# Designing a helical minibinder against Tupanvirus nicotinamidase

This site on Tupanvirus nicotinamidase posed a problem of mixed chemistry. Aromatic and aliphatic side chains lay among tyrosine hydroxyls, amides and exposed backbone, so a binder had to cover greasy surface without stranding the polar groups. Every structure and binding outcome here came from computation rather than measurement.

Target sequence: MDKIALLVIDMQNDFVSPNGKLFVKDADKIVIPISQLINNYNWGLVVFSQDWHPQKHVSFEIFPPHCVQNTIGADIVSALKFDNIVQTQIKKGYDYWKDSYSAFMDADRVDTGLDQILKSRGIKYIYIVGVAYDYCVYYTAVDGIALGYNVTLLKFLTKSIDPTKENKITDKLTNIGVNIIN

Starting binder, 63 residues: MTALEQFRELNARRPEGEKLTDEEVEETAEAFARFLELYEAGGDPEEAGRLLIEFFDLHDRKL

Predicted structure:
């Protein structure tokens, strides 16, 4: 199982807490099952991605200010913080001129270093959980396929900003070879 | 789509050396269905966690 990584996408207080700045509906309900998945399965690597925005950021033209650097809102939810697992963190969206939805690459297609980390560990299989299905989860899955990974998305452990987009997104992901478990 | 139909479709897409047998797919689908039923009902989180791990052990046995 050292060939398998779990990618935990943007499970941060601003997205996941009901009082968060950009609360994703029902995202608080996937915290416990994700925590159990991390703690009870022997992953080769657990990757935590984080939006890590400056106080002014291009995404704030579309969304309320959220995941601002060095705030509690940008922290990974406490229930998903583990001391005794093989893990790494990928911070993204810290350049105020561009966003980085994907855990793998920014909007200019400059890599985050995640692919190099995974390849250096011989990781060939990635499982994806977290938020949002229609944004960072989607783009991470697309990039994972393009980079040659076997990608499995645990859709029951994701939540959407706009659930009406889910069928179209699921069709696109399936068509490019993503395995989706509903 | 039923859990069994889902896991049959996923298995059909696997590389030949990673394919589960029909019986293994049925076991995998049953494990997932038990997990999902408890999880959606808001049941005991520790029991849901055990069922989820059982599912993963079955699903990934060839990896």
């Amino acid at each position: 199982m050292d060939k398998i990584a779990l990618l935990v996408i943007d499970m941060q207080n601003d997205f996941v807490s009901p009082n968060g700045k950009l609360f994703v509906k029902d995202a608080d309900k996937i915290v416990i099952p994700i925590s159990q998945l991390i703690n009870n399965y022997n992953w080769g690597l657990v990757v935590f991605s984080q939006d890590w925005h400056p106080q002014k950021h291009v995404s704030f033209e579309i969304f309320p200010p959220h995941c601002v650097q060095n705030t509690i809102g940008a922290d990974i939810v406490s229930a998903l913080k583990f001391d005794n697992i093989v893990q790494t963190q990928i911070k993204k969206g810290y350049d105020y001129w561009k966003d980085s939805y994907s855990a793998f690459m920014d909007a200019d297609r400059v890599d985050t270093g995640l692919d190099q980390i995974l390849k250096s560990r011989g990781i060939k299989y990635i499982y994806i959980v977290g938020v949002a299905y229609d944004y960072c989860v989607y783009y991470t899955a697309v990039d994972g396929i393009a980079l040659g990974y076997n990608v499995t998305l645990l859709k029951f452990l994701t939540k959407s900003i706009d659930p009406t987009k889910e069928n179209k997104i699921t069709d696109k992901l399936t068509n490019i070879g993503v395995n989706i478990i509903n | 789509m039923t859990a069994l139909e889902q896991f049959r479709e996923l298995n059909a897409r696997r590389p030949e050396g990673e394919k589960l047998t029909d019986e293994e797919v049925e076991e995998t689908a049953e494990a997932f269905a038990r997990f999902l039923e408890l999880y959606e009902a808001g049941g005991d989180p520790e029991e849901a966690g055990r069922l989820l791990i059982e599912f993963f052990d079955l699903h990934d046995r060839k990896l």

The binder's first helix lay along the target's C-terminal strand, and its second met target Pro33 and Phe156. Its third crossed a patch formed by target Leu37, Tyr41, Trp43 and Tyr127. Each trial modified the reference, meaning the best design up to that point.

## 1. E18W+F56M

Introduced into the starting design, E18W+F56M improved predicted binding. In the binder's loop, Glu18 had hydrogen-bonded to target Tyr125, which tryptophan only grazed. On helix 3, Met56 kept most of the phenylalanine's packing, lost target Leu154 and added a backbone hydrogen bond to target Tyr41. A flexible side chain may have let the helix settle better, although the pair could not separate the two effects. Both substitutions were carried forward.

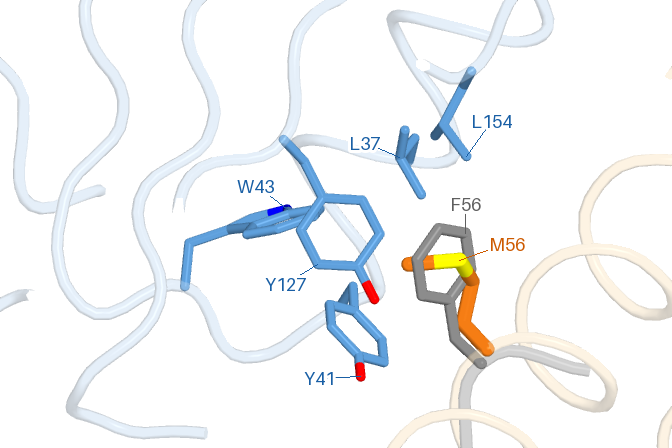
F56M, with the old side chain gray, the new one orange, and target Leu37, Tyr41, Trp43, Tyr127 and Leu154 blue. Each close-up shows one of several predicted models, with close polar atoms joined by dashes; the text goes by what most predictions agree on, which may be fewer bonds.

## 2. R8K+D60M

The R8K+D60M variant was predicted to associate more readily than the reference. Binder position 8, on helix 1, made no lasting contact with either side chain. On helix 3, Asp60 had hydrogen-bonded to target Tyr41 and Tyr127; methionine instead packed against both and reached target Met1 and Trp43, while binder Asp57 picked up hydrogen bonds to that same Tyr41. Replacing a charge among aromatic rings was the plausible benefit, though it was never tested alone. This variant became the reference.

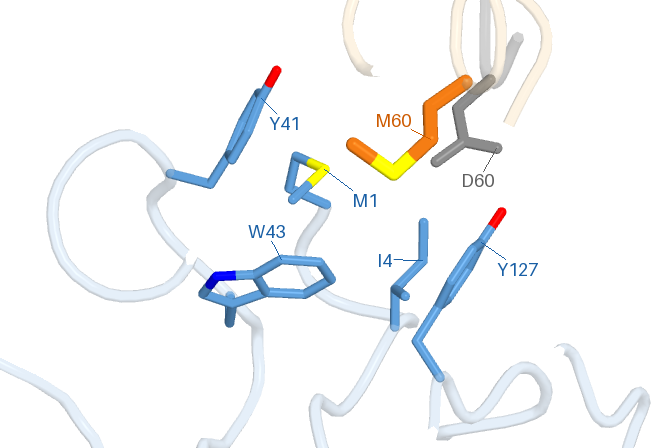
D60M among target Met1, Ile4, Tyr41, Trp43 and Tyr127.

## 3. D57N+L63V

With D57N+L63V, the binder was modelled to bind about as strongly as the reference, which stayed in place. Asn57 preserved the hydrogen bonds to target Tyr41, suggesting that they needed no charge. At the binder's C terminus, the shorter Val63 held target Ile4 but let go of target Tyr127.

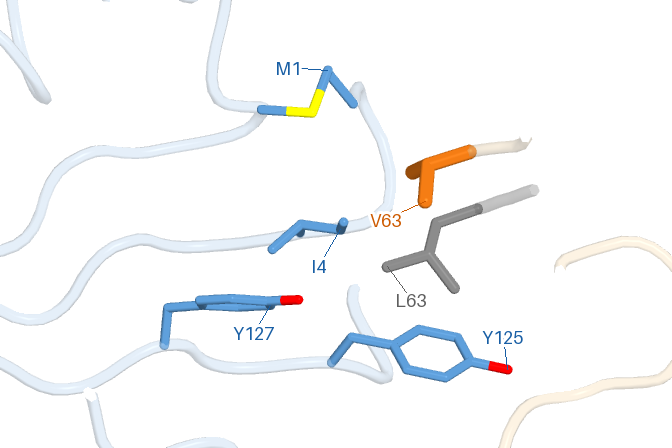
L63V beside target Met1, Ile4, Tyr125 and Tyr127.

## 4. F35H+L63I

The computed effect of F35H+L63I was strongly unfavorable, and the pair was dropped. On binder helix 2, His35 still lay against target Phe156, as phenylalanine had. Ile63 kept target Ile4 and lost target Tyr127, much like the tolerated valine. Suspicion therefore fell on histidine, a more polar partner for a phenyl ring.

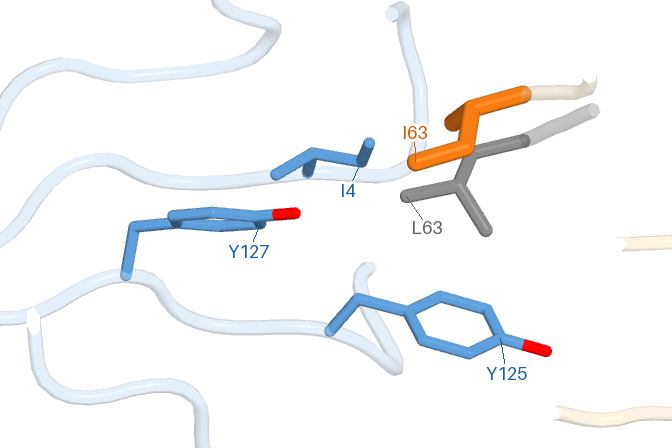
L63I beside target Ile4, Tyr125 and Tyr127.

## 5. L10Y+M56F

With L10Y+M56F, binding was expected to be poorer, so the reference stood. On helix 1, Leu10 had touched target Asn179 and Ile181, whereas tyrosine kept only the former. Phe56 regained target Trp43, but binder Met60 lost it, and binder Phe55 and His59 came off target Ile181. Either larger side chain could have disturbed the neighboring packing.

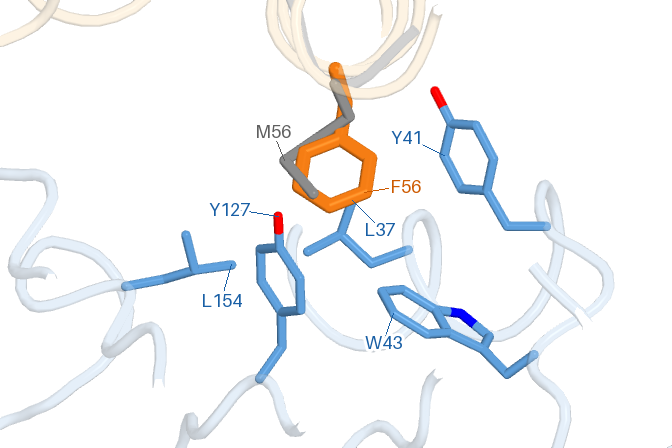
M56F among target Leu37, Tyr41, Trp43, Tyr127 and Leu154.

## 6. L10M+Y39F

In the L10M+Y39F variant, the predicted interaction was weaker than in the reference. Met10 retained leucine's partners. On helix 2, Phe39 still covered target Pro33 but lacked the hydroxyl that had bonded to the backbone of target Lys29. That bond offered the simplest explanation, although methionine could have contributed. Neither substitution was kept.

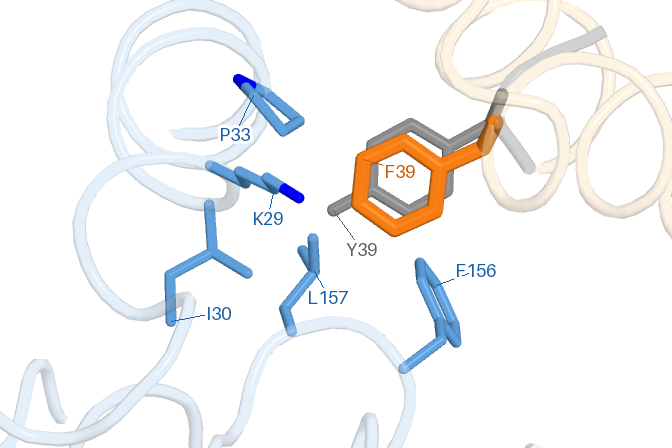
Y39F near target Lys29, Pro33 and Phe156.

## 7. L10Q+F32Y

Placed in the reference, L10Q+F32Y impaired modelled binding and was discarded. Gln10 exchanged packing on target Ile181 for a hydrogen bond to the backbone of target Ile180. On helix 2, Tyr32 bonded to the backbone of target Asn182, while binder Gln6 lost its own bond there. The new polar contacts perhaps failed to repay the cost of shedding water and displacing existing interactions.

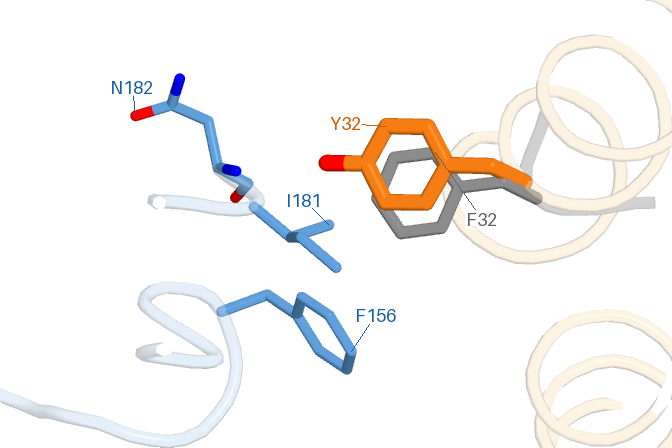
F32Y beside target Phe156, Ile181 and Asn182.

## 8. L63I

The L63I variant was predicted to associate about as readily as the reference, and was not adopted. Isoleucine again retained target Ile4 and lost target Tyr127. Because this cost little by itself, the large loss in trial 4 pointed to F35H, even though histidine had stayed in contact with target Phe156.

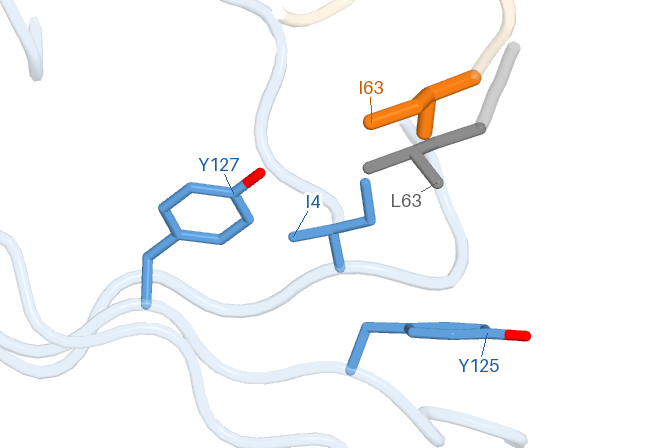
L63I with target Ile4, Tyr125 and Tyr127.

## 9. F7Y+L10I

The F7Y+L10I binder was computed to bind more weakly than the reference and was set aside. Phe7 had rested on target Ile181, but tyrosine found no stable partner. Ile10 kept target Ile181 and lost target Asn179. Both substitutions thinned helix 1's contact with the strand, so either could have been responsible.

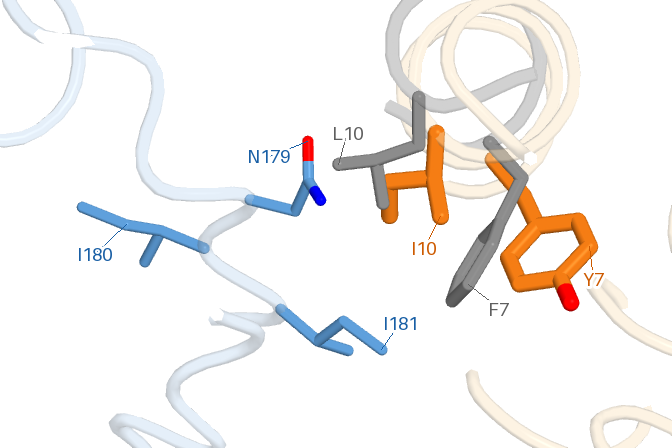
F7Y and L10I opposite target Asn179, Ile180 and Ile181.

## 10. R13K+F35V

The predicted effect of R13K+F35V was highly unfavorable, leaving the reference unchanged. On helix 1, Arg13 had hydrogen-bonded to the backbone of target Gly177 and Val178, whereas lysine merely brushed target Asn179. Val35 still met target Phe156, presumably over less surface than a ring. The lost bonds and the lost ring were both candidate causes.

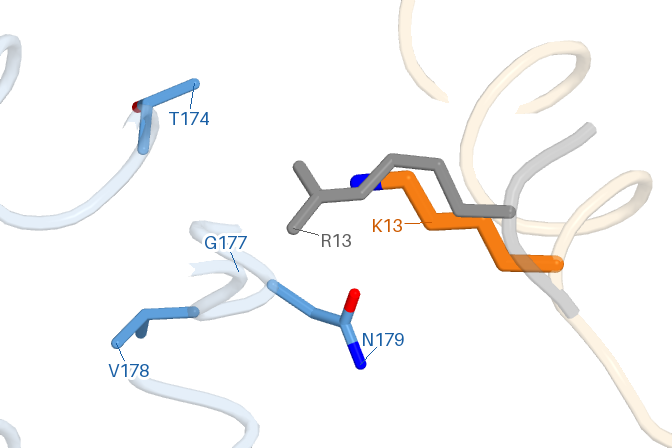
R13K near target Thr174, Gly177, Val178 and Asn179.

## 11. P45E

With P45E, binding was expected to be comparable, and the reference was retained. At the start of helix 3, Pro45 had touched target Ile32 and made a backbone hydrogen bond to target Gln36. Glutamate only skimmed them, suggesting that this edge contributed little.

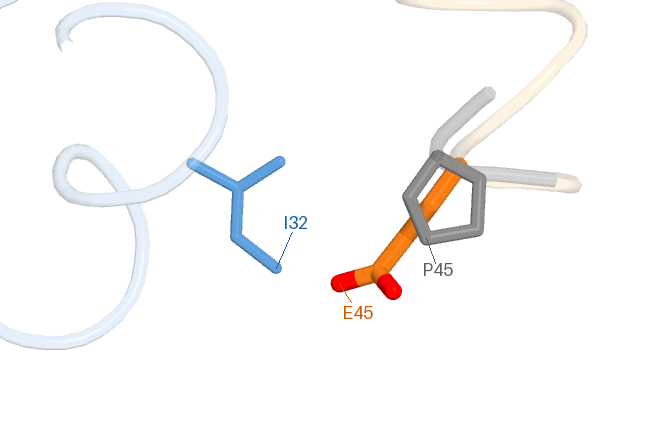
P45E next to target Ile32.

## 12. W18E

In the W18E variant, the modelled interaction was stronger, making it the new reference. Trp18 had by now only packed against target Tyr125; the restored glutamate both packed and hydrogen-bonded, probably a better match for a phenol. This implied that F56M had supplied the gain in trial 1, although the background had since changed.

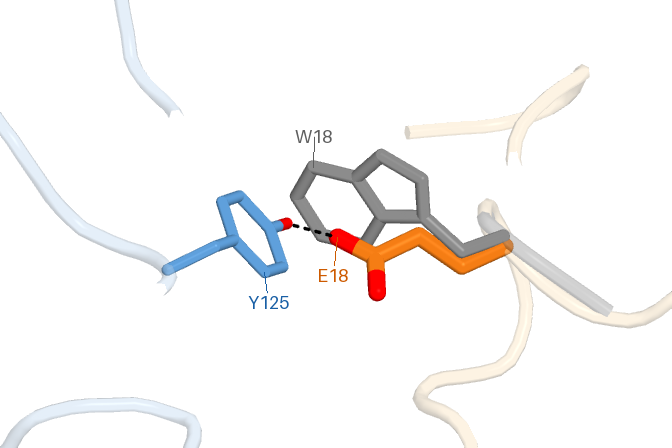
W18E next to target Tyr125.

## 13. M60W

Swapped into the reference, M60W left predicted binding essentially unaltered and was not kept. Tryptophan held methionine's partners and added target Ile4, but binder Asp57, His59 and Leu63 each gave up an interaction. The patch seemed to accept a larger hydrophobic group at some expense to its neighbors.

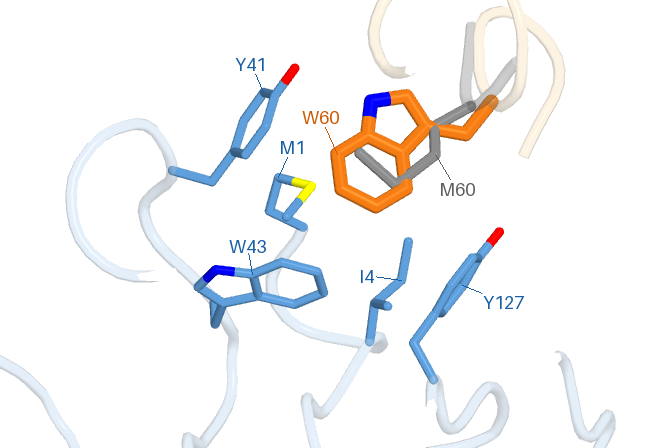
M60W among target Met1, Ile4, Tyr41, Trp43 and Tyr127.

## 14. R13E

The R13E variant was computed to associate about as readily as the reference, which again stood. Glutamate lost arginine's bonds to the backbone of target Gly177 and Val178 and made no persistent contact. Those bonds thus appeared dispensable, leaving F35V the likelier cause of the loss in trial 10.

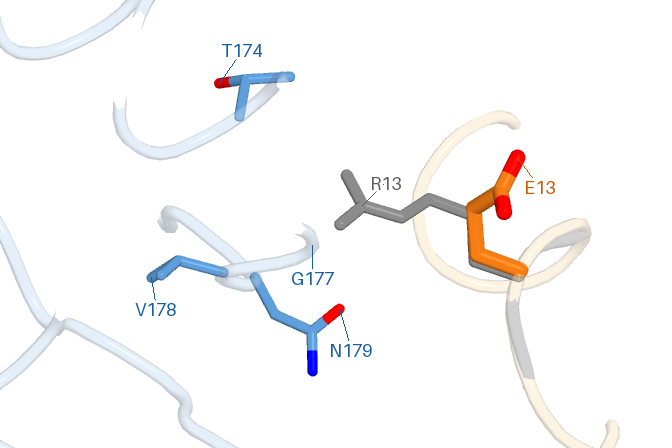
R13E near target Thr174, Gly177, Val178 and Asn179.

## 15. Q6A+M60H

The Q6A+M60H binder was predicted to bind far more weakly than the reference and was dropped. It could not be placed reliably on the target, so its contacts offered no explanation. Alanine removed the side chain that had bonded to the backbone of target Asn182, and histidine brought polarity where Met60 had met the target's aromatic patch. Either might have mattered.

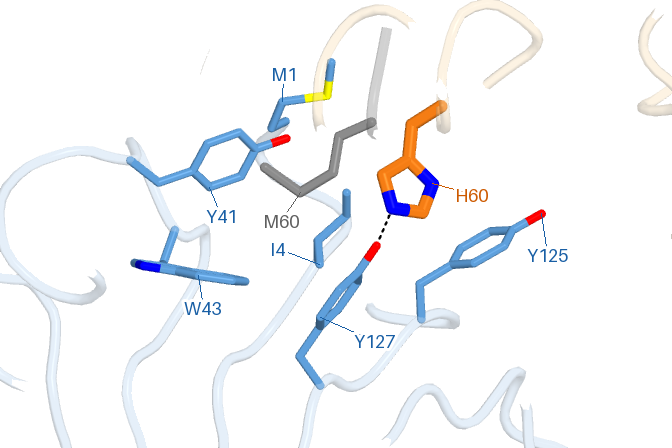
M60H with target Met1, Tyr41, Trp43 and Tyr127.

## 16. L10F+L52V

The modelled effect of L10F+L52V was severely unfavorable, and neither substitution went forward. Phe10 touched target Asn179 as leucine had, while Val52 on helix 3 kept target Phe156 but lost target Pro33. Binder Phe32 also came off target Phe156, and binder Gln6 and Arg13 lost hydrogen bonds. Added bulk on one helix and reduced bulk on another may have shifted the fit.

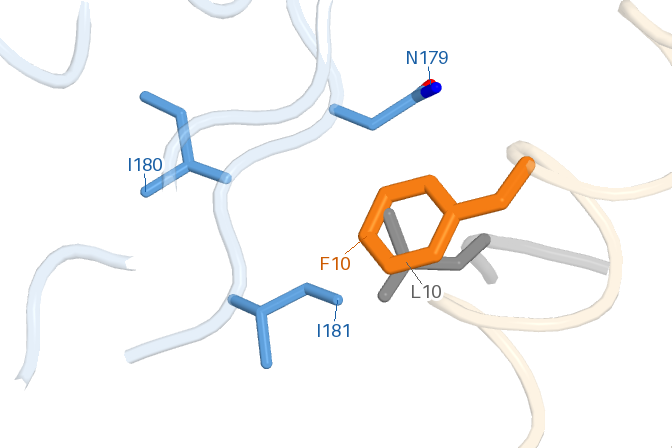
L10F opposite target Asn179, Ile180 and Ile181.

## 17. E18D+H59F

With E18D+H59F, binding was expected to be poorer, and the reference remained. The shorter Asp18 preserved the hydrogen bond to target Tyr125 but not the packing. On helix 3, Phe59 did the converse, packing against target Tyr127 and Ile181 without histidine's bond to that tyrosine. Each target tyrosine may have preferred a partner offering both interactions.

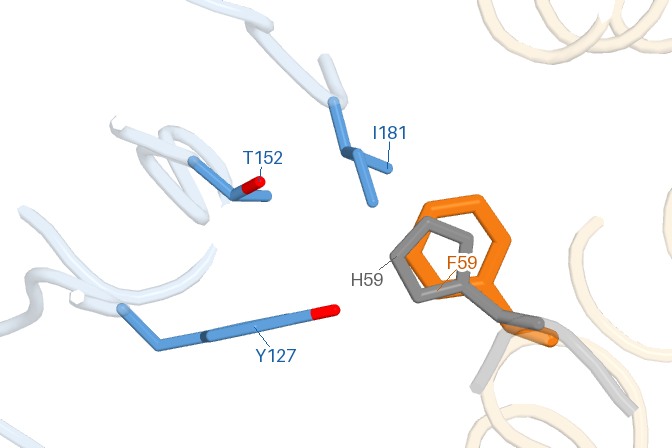
H59F beside target Tyr127, Thr152 and Ile181.

## What the target favored

The best design came from trial 12. It differed from the start by R8K+F56M+D60M and was predicted to bind far better, with a confidently modelled interface.

Final sequence: MTALEQFKELNARRPEGEKLTDEEVEETAEAFARFLELYEAGGDPEEAGRLLIEFMDLHMRKL

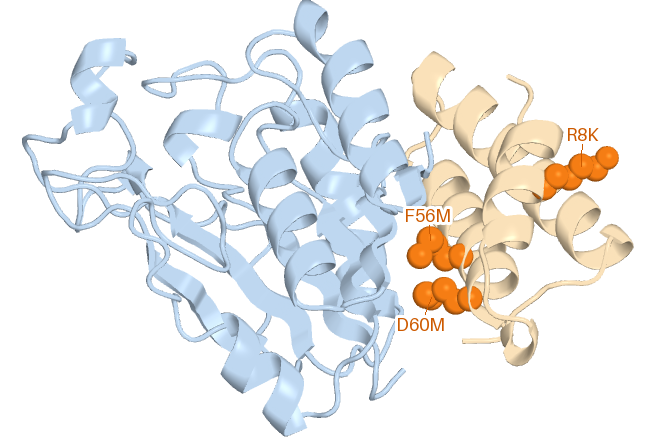
The final complex, with the target pale blue, the binder pale orange and the side chains changed from the start as orange spheres.

On binder helix 3, the predictions favored methionine at 56 and a large hydrophobic residue, methionine or tryptophan, at 60, against the patch around target Tyr41 and Tyr127. On helix 2 they favored Phe35 opposite target Phe156, which binder Phe32 and Leu52 also covered. Binder Phe7 and Leu10 lined the target's last strand; every replacement of Leu10 fared worse, though always alongside another substitution.

Around this core, the preferred design paired binder Glu18 with target Tyr125, and binder Gln6, Tyr39, Asp57 and His59 supplied further hydrogen bonds. Of these, only Glu18 was tested alone. Binder positions 13, 45 and 63 tolerated some change, as did an amide at 57. The predictions argued against small or polar residues at 35 and, less directly, against polar residues at 60, a shorter side chain at 52, added hydroxyls at 7 and 32, and phenylalanine at 39 or 59.